# Antibody substitutions against LYR motif-containing protein 2

The starting design is an antibody Fv modelled against a largely helical surface of LYR motif-containing protein 2 from Mesangiospermae.

Target sequence: MVNALDLQSFILRARVLKLYRQALKIAHRAPPQARGELKQSIRQEMEKNSECKDKQKIRYLISEGLERIKQLDEMLDMQGH

Starting design: VH: DVQLQESGPSLVKPSQTLSLTCSVTGDSVSRGSWSWIRKFPGNRLEYMGYVMVFNFKYYNPSLKSRISITRDTSKNQYYLDLNSVTTEDTATYYCANYALEYWGQGTLVTVSA VL: DIVLTQSPATLSVTPGNSVSLSCRASQSVGGYLHWYQQKSHESPRLLIKAASTLLSGIPSRFSGSGSGTDFTLSINSVETEDFGMYFCQQTYGFNLTFGGGTKLEIK

This is the structural model for those sequences.
Amino acid sequence: MVNALDLQSFILRARVLKLYRQALKIAHRAPPQARGELKQSIRQEMEKNSECKDKQKIRYLISEGLERIKQLDEMLDMQGH
Amino acid sequence: DVQLQESGPSLVKPSQTLSLTCSVTGDSVSRGSWSWIRKFPGNRLEYMGYVMVFNFKYYNPSLKSRISITRDTSKNQYYLDLNSVTTEDTATYYCANYALEYWGQGTLVTVSA
Amino acid sequence: DIVLTQSPATLSVTPGNSVSLSCRASQSVGGYLHWYQQKSHESPRLLIKAASTLLSGIPSRFSGSGSGTDFTLSINSVETEDFGMYFCQQTYGFNLTFGGGTKLEIK
């Protein structure tokens, strides 16, 4: 039987990966000249954090990820993209 | 209330690296996007570059081989490094958020032998 | 790069009169054109974003208009605190650029 702590960590990690996929979807709106580099920067951060099992670190990544996604969306809106 | 403050040397010799610090209060450097702008003698403004969320960086192509913008979230600061300066780099340097709504007070840097 | 050309370079005006400042882009920037004021010994201040949206705290005598390549900043009944430099800036292009500025000075 998977204990509640192990299941919670799995669910939290899945949420982090979903946030990074959302950030990549938003980054596709960037101008072609910058799109590749922006997506690569997001992927590098995702890879850096992909095997994190520290529950407090994972909660931090979710909180910061939501705010960073909001900022990315707002910046691209300002550029008309 | 977001505040930005530039710090660094006021005089740099040609061929050296110009290094400036922007101290940010009222917001987290890690969650925002942050810029450097300079004003030359004669009132011409130049957008130098920014660092944004996910550590994406934009540099003005005229500076791309010489400029680096980095940040340190533990100190809530971000930095400008401009390599191989000449007298043409004499300017007032400003830090600002990406949207240019909040500006530091500016710091004059003179490049002179 | 998108070149922004501001005219006139210098505009002399008696307080109480109205003025218009021009910014022309070398190619369309849509509505992604912004106006800044810089007074002597101060940092630039954002006045108008996205061609016509006045920022909170900016007096209503300031207004902006235009789209595409031709943009105007208007000041109705200029006051003594309005003298200084005015810059346009575009965020549409990949390379962010400023105009050369217009100096507003007392006649």
């Amino acid at each position: 039987m998977v204990n509640a702590l192990d299941l919670q960590s799995f669910i939290l990690r899945a949420r982090v990966l979903k946030l990074y996929r959302q950030a990549l979807k938003i980054a596709h709106r960037a101008p072609p000249q910058a799109r590749g580099e922006l997506k690569q920067s997001i992927r590098q951060e995702m890879e850096k954090n992909s095997e994190c099992k520290d529950k407090q670190k994972i909660r931090y990544l979710i909180s910061e990820g939501l705010e960073r996604i909001k900022q990315l969306d707002e910046m691209l809106d300002m550029q008309g993209h | 209330d977001v505040q930005l403050q530039e710090s660094g040397p006021s005089l740099v010799k040609p061929s050296q690296t110009l290094s400036l610090t922007c101290s940010v209060t009222g917001d987290s450097v890690s969650r925002g996007s942050w810029s450097w702008i300079r004003k030359f003698p004669g009132n011409r403004l130049e957008y130098m570059g920014y660092v944004m969320v996910f550590n994406f960086k934009y540099y003005n192509p005229s500076l791309k081989s010489r400029i680096s913008i980095t940040r340190d979230t533990s100190k809530n600061q971000y930095y400008l490094d401009l390599n191989s300066v000449t007298t043409e780099d004499t300017a007032t340097y400003y830090c600002a958020n990406y949207a240019l709504e909040y500006w530091g007070q500016g710091t004059l840097v003179t490049v002179s032998a | 790069d998108i070149v922004l050309t501001q005219s006139p370079a210098t505009l002399s005006v008696t307080p109480g009169n109205s003025v218009s400042l021009s910014c022309r882009a070398s190619q369309s920037v849509g509505g992604y054109l912004h106006w800044y004021q810089q007074k002597s010994h101060e940092s630039p201040r954002l006045l108008i974003k996205a061609a016509s949206t006045l920022l909170s705290g900016i007096p209503s005598r300031f207004s902006g208009s235009g789209s595409g390549t031709d943009f105007t900043l208007s000041i109705n009944s200029v006051e003594t605190e309005d003298f200084g430099m005015y810059f346009c800036q575009q965020t549409y292009g990949f390379n962010l650029t400023f105009g050369g500025g217009t100096k507003l000075e007392i006649k």

Numbering is sequential along each chain, and antibody residues are marked heavy or light. In CDR-H2, heavy V53 lies against target R68 and L72, heavy F54 against target Y20, A23, I42 and R68, and heavy F56 against target E37 and L38. Heavy R31 forms a salt bridge with target E64. Heavy Y98 covers target M75 and M78, while the light chain meets the target's C-terminal stretch, M78 to H81.

All structures and outcomes here are computed, with a predicted interface score deciding each comparison in place of an experiment. Each mutant is built from and compared with the baseline, the best design so far.

## Mutant 1

What is the effect of heavy R31->K / light V29->I / light N95->T / light L96->T?

Result: Predicted binding is about the same, so the baseline stays. Lysine keeps the positive charge at heavy 31 and the salt bridge to target E64. The three light positions have little or no target contact before or after.

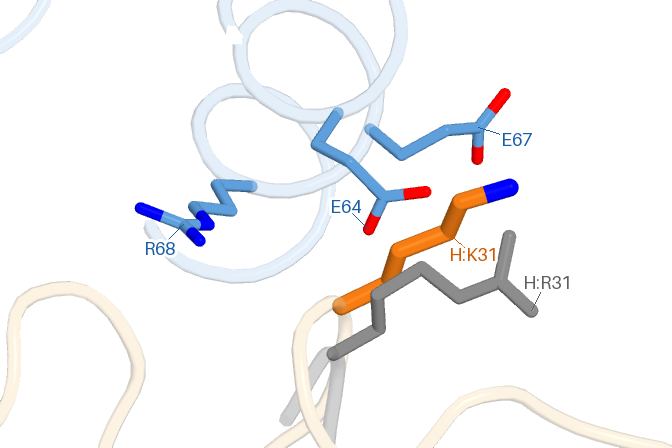
Heavy R31->K beside target E64, E67 and R68, with the old side chain gray, the new one orange and target residues blue. In every panel, a dashed line is a polar contact in that particular model; the text goes by what most predictions agree on, which may be fewer bonds.

## Mutant 2

How does heavy Y50->N / heavy F54->L / heavy Y98->F / light Y92->A fare?

Result: It is far inferior by the score and is dropped. No reliable pose emerges. Three aromatic rings disappear, including heavy Y50 against target M75 and heavy F54 among the target helices, as does the hydroxyl of heavy Y98, a residue that hydrogen-bonded to target Q79. Lost packing is a plausible cause, but no single substitution can be blamed.

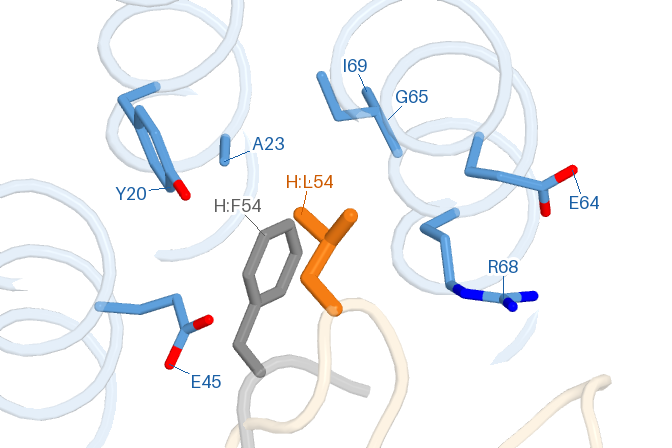
Heavy F54->L with target Y20, A23, E45 and R68.

## Mutant 3

What follows from heavy G32->N / heavy S33->N / heavy M52->A / light G93->N?

Result: The set is predicted to improve binding and becomes the baseline. In CDR-H1, heavy N32 gains contact with target Q71, and heavy N33 trades serine's contact with target M75 for a hydrogen bond to the Q71 backbone. Heavy S30 also gains a hydrogen bond to target E64, while light N93 only grazes target Q79. These gains may outweigh the packing that heavy M52 supplied against target L38 and M75.

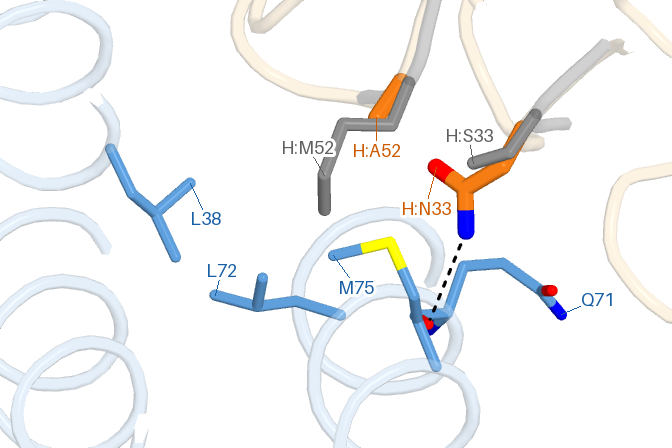
Heavy M52->A / heavy S33->N with target L38, Q71, L72 and M75.

## Mutant 4

What does heavy V53->W do?

Result: Predicted binding is much weaker, and valine stays. The mutant cannot be placed with confidence. Valine fitted against target R68 and L72, one helical turn apart, where a bulky indole probably lacks room.

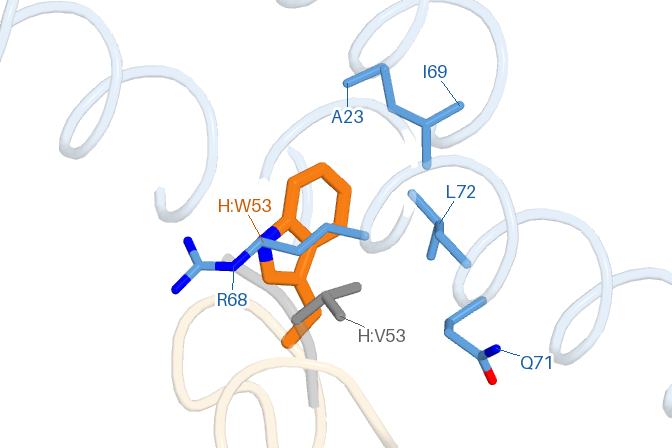
Heavy V53->W with target R68, I69, Q71 and L72.

## Mutant 5

How does heavy R31->K / heavy N32->G / heavy N33->D / heavy K57->L compare?

Result: It is predicted to diminish binding sharply and is discarded. Its pose is uncertain. Glycine removes the side chain that met target Q71, and aspartate cannot donate a side-chain hydrogen bond to that residue's backbone as asparagine can. These seem likelier causes than heavy K31, tolerated in mutant 1, or the loss of heavy K57, which had no steady contact.

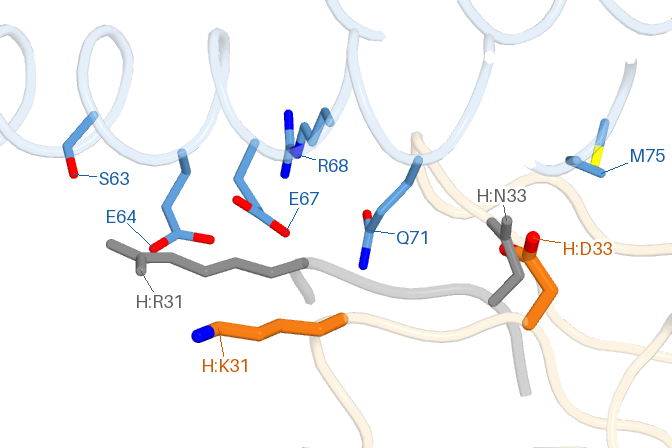
Heavy R31->K / heavy N33->D with target E64, E67, Q71 and M75.

## Mutant 6

What happens with heavy N33->V / heavy F56->Y / heavy Y98->S / heavy A99->S?

Result: The mutant is inferior by the score, so the baseline holds. Both CDR-H3 serines lose touch with the target, giving up contacts with its M75, M78 and Q79. Heavy V33 meets target M75 but lacks asparagine's hydrogen bond. Heavy Y56 keeps phenylalanine's partners, so the cost probably lies with the other substitutions.

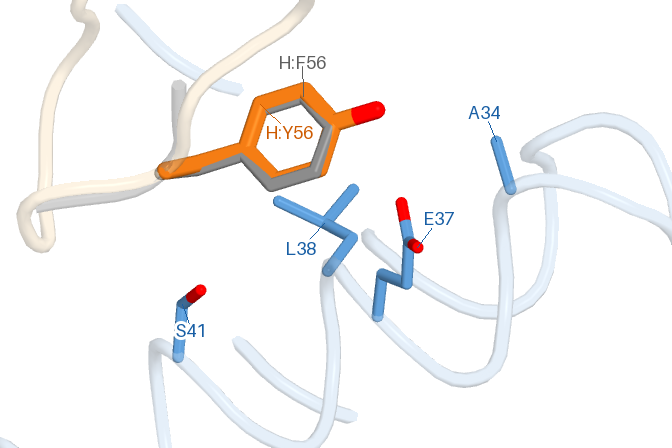
Heavy F56->Y with target A34, E37, L38 and S41.

## Mutant 7

What does light L96->Q do?

Result: It is predicted to boost binding and is carried forward. Local contacts do not explain this, since leucine only brushed target Q79 and glutamine has no steady partner. The effect may be indirect: light Y92 gains a backbone hydrogen bond with target G80, and heavy A52 settles against target M75.

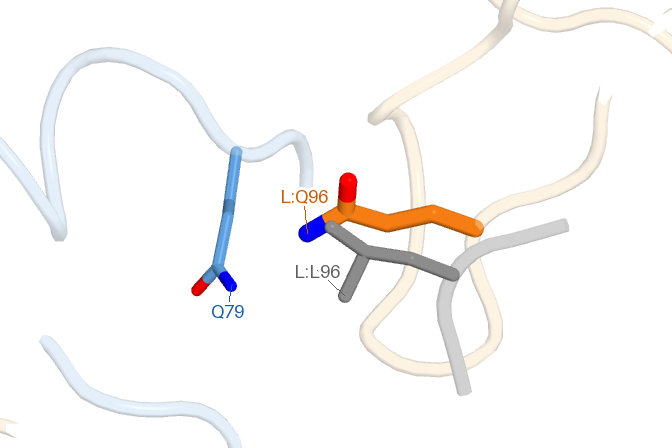
Light L96->Q with target Q79.

## Mutant 8

How does heavy V53->A fare?

Result: Predicted binding is far weaker, and the baseline is unchanged. Alanine still reaches target R68 but loses L72. Nearby, heavy S30 loses hydrogen bonds to target E64 and R68, and heavy R31 loses one to target S63. Valine's branched side chain may both fill space and help position CDR-H1.

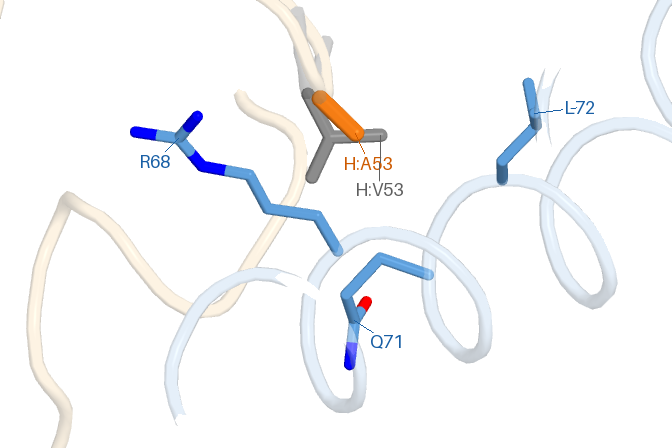
Heavy V53->A with target R68, Q71 and L72.

## Mutant 9

What is the effect of heavy F54->Y / heavy Y58->F / heavy Y98->F / light G31->S?

Result: Superior by the score, this mutant becomes the baseline. Heavy Y54 keeps the ring's contacts and adds target E45, a suitable neighbour for a hydroxyl. Heavy F98 still covers target M75 and M78, and rests against Q79 without the former hydrogen bond. The other two positions make no steady contact, so heavy Y54 and F98 are the likelier contributors, though neither is tested alone.

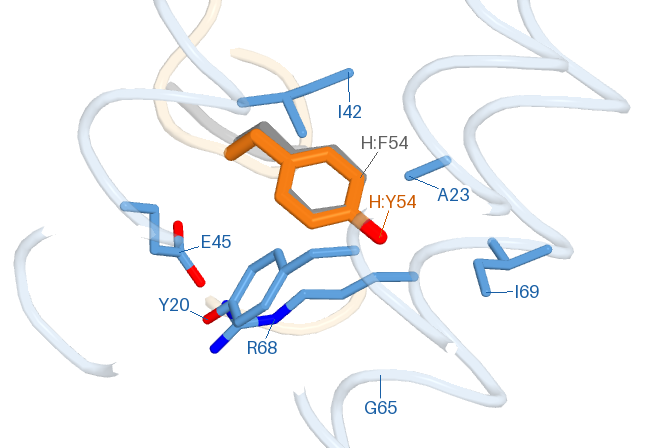
Heavy F54->Y with target Y20, A23, I42, E45 and R68.

## Mutant 10

What follows from heavy N32->S / heavy V53->D / heavy F56->I / light Y32->N?

Result: The set is predicted to impair binding severely and is dropped. Without a dependable pose, the old contacts offer the clues. Aspartate would put charge beside hydrophobic target L72, and rings are removed from heavy 56, against target E37 and L38, and light 32, against target M78 and G80.

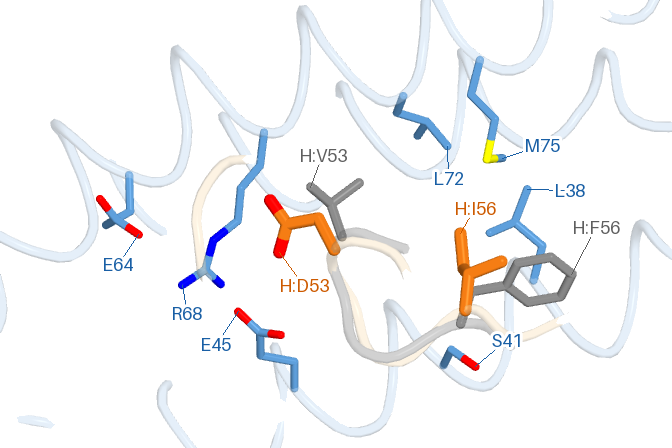
Heavy F56->I / heavy V53->D, laid onto the baseline's pose, with target L38, S41, R68 and L72.

## Mutant 11

What does light N95->Q do?

Result: Predicted binding is stronger, and the substitution joins the baseline. Asparagine had no steady contact, and glutamine only skims target Q79. However, heavy Y50 and light Q96 now hydrogen-bond to target Q79, and light F94 reaches target H81. The longer side chain may help by adjusting how CDR-L3 sits.

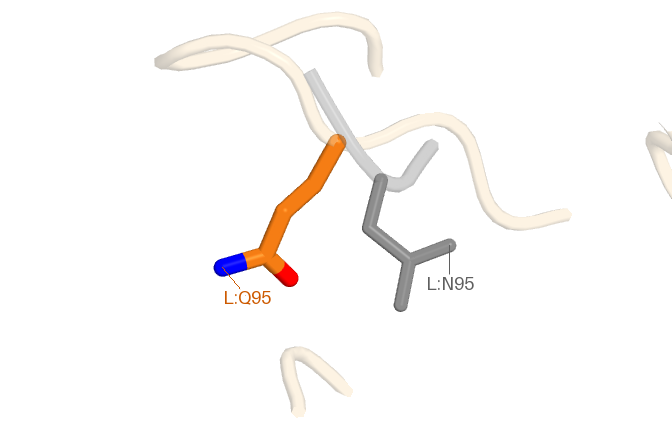
Light N95->Q, with no target residue close enough to be drawn.

## Mutant 12

How does heavy R31->K / heavy N33->L / heavy F98->I / light Y32->Q compare?

Result: By the score it is far inferior, and it is not kept. The salt bridge to target E64 survives, but heavy L33 loses asparagine's hydrogen bond to target Q71. Heavy I98 and light Q32 both lose target M78, suggesting that broad aromatic faces suit this methionine better.

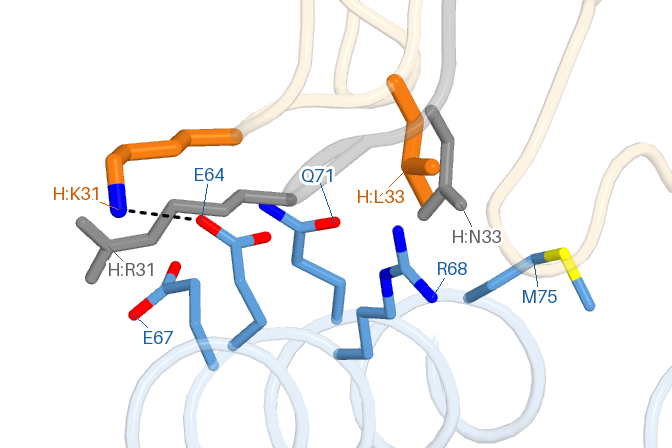
Heavy R31->K / heavy N33->L with target E64, E67, Q71 and M75.

## Mutant 13

What happens with heavy S30->A / heavy A52->D / light Y32->R / light T91->V?

Result: These substitutions are predicted to diminish binding greatly, so the baseline stands. The antibody adopts a different pose, with light R32 forming salt bridges to target E45 and E64 while lying near the like charge of target R68. Heavy A30 lacks serine's hydrogen bonds, heavy D52 hardly meets the target, and light 91 leaves target M78 for Y60. The new charge pairs apparently cannot replace the original fit.

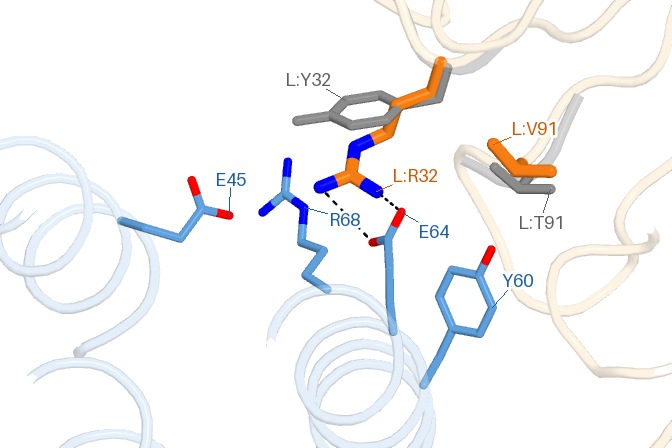
Light Y32->R / light T91->V, with the baseline antibody laid onto the mutant's pose, beside target E45, Y60, E64 and R68.

## Mutant 14

What is the effect of heavy Y54->M / heavy F56->G / heavy F98->Y / light Y32->W?

Result: Much weaker predicted binding rules this set out. No trustworthy pose is found. CDR-H2 loses both rings that lay against the target helices, and light W32 may crowd target M78. Tyrosine at heavy 98 served in earlier baselines and is a less likely cause.

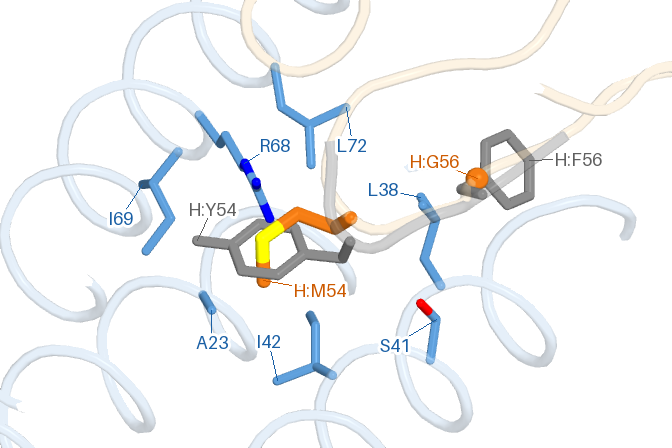
Heavy Y54->M / heavy F56->G with target A23, L38, I42, R68 and L72.

## Mutant 15

How does heavy Y54->L / heavy F98->W / light Y32->W / light T91->V fare?

Result: It is far inferior by the score and is set aside. The pose is again unresolved. Leucine may underfill the heavy 54 site, two tryptophans may crowd target M78, and valine lacks the hydroxyl through which light T91 bonded to that methionine's backbone.

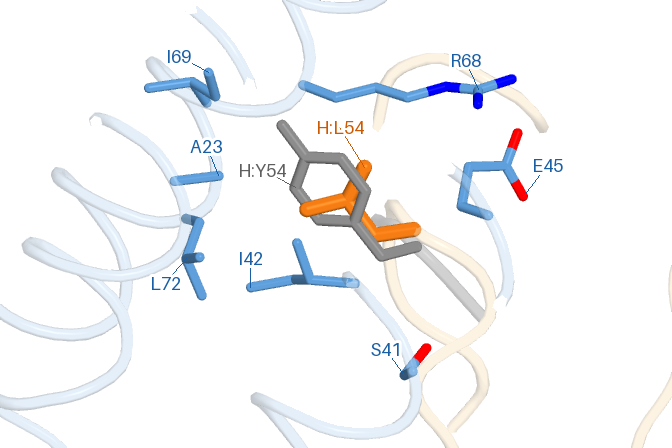
Heavy Y54->L with target A23, I42, R68 and L72.

## Mutant 16

What does heavy V53->A do on the present baseline?

Result: It is predicted to impair binding, so valine remains. Alanine exchanges target L72 for Q71, and heavy S30 again loses its hydrogen bonds. New contacts, including heavy F56 with target M75, may explain why the penalty is milder than in mutant 8.

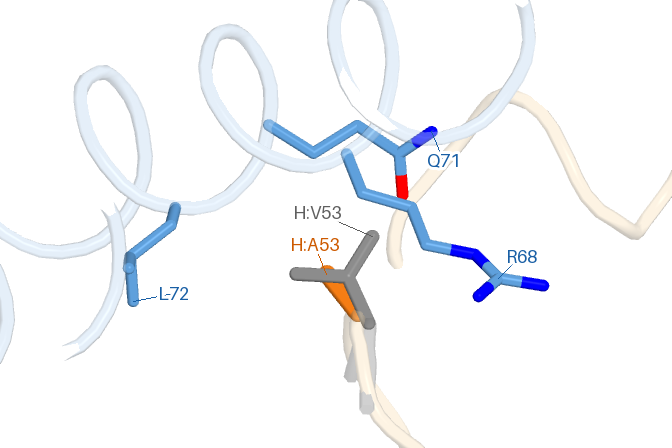
Heavy V53->A beside target R68, Q71 and L72.

## The best design and what the target wants

Mutant 11 is the best overall, far superior to the start by the score. It carries the substitutions of mutants 3, 7, 9 and 11.

Final design: VH: DVQLQESGPSLVKPSQTLSLTCSVTGDSVSRNNWSWIRKFPGNRLEYMGYVAVYNFKFYNPSLKSRISITRDTSKNQYYLDLNSVTTEDTATYYCANFALEYWGQGTLVTVSA VL: DIVLTQSPATLSVTPGNSVSLSCRASQSVGSYLHWYQQKSHESPRLLIKAASTLLSGIPSRFSGSGSGTDFTLSINSVETEDFGMYFCQQTYNFQQTFGGGTKLEIK

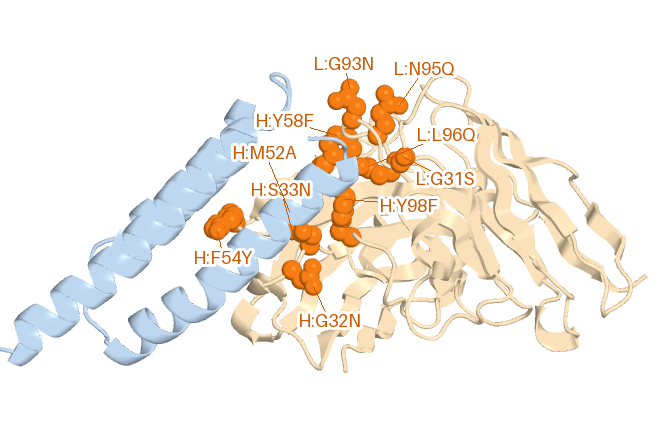
The whole final complex, with the target pale blue, the antibody pale orange and side chains that differ from the start as orange spheres.

Against the target helices, the predictions favor a compact, branched hydrophobic residue at heavy 53, where valine reaches target L72, alongside aromatic rings at heavy 54 and 56. In CDR-H1 they favor polar partners: heavy S30 and a positive heavy 31 for target E64, and asparagines at heavy 32 and 33 for target Q71.

Around target M75 and M78, they favor single aromatic rings at heavy 50, heavy 98 and light 32, with the hydroxyl of light T91 bonding to the target backbone. Light N93 and F94 engage the target's tail, and glutamines at light 95 and 96 each improve predicted binding, probably in part indirectly.

The clearest substitutions to avoid are alanine and tryptophan at heavy 53, each tested alone. The predictions also disfavor removing interface rings, enlarging those around target M78 to tryptophan, and placing aspartate at heavy 33, 52 or 53, although that evidence comes only from combined substitutions.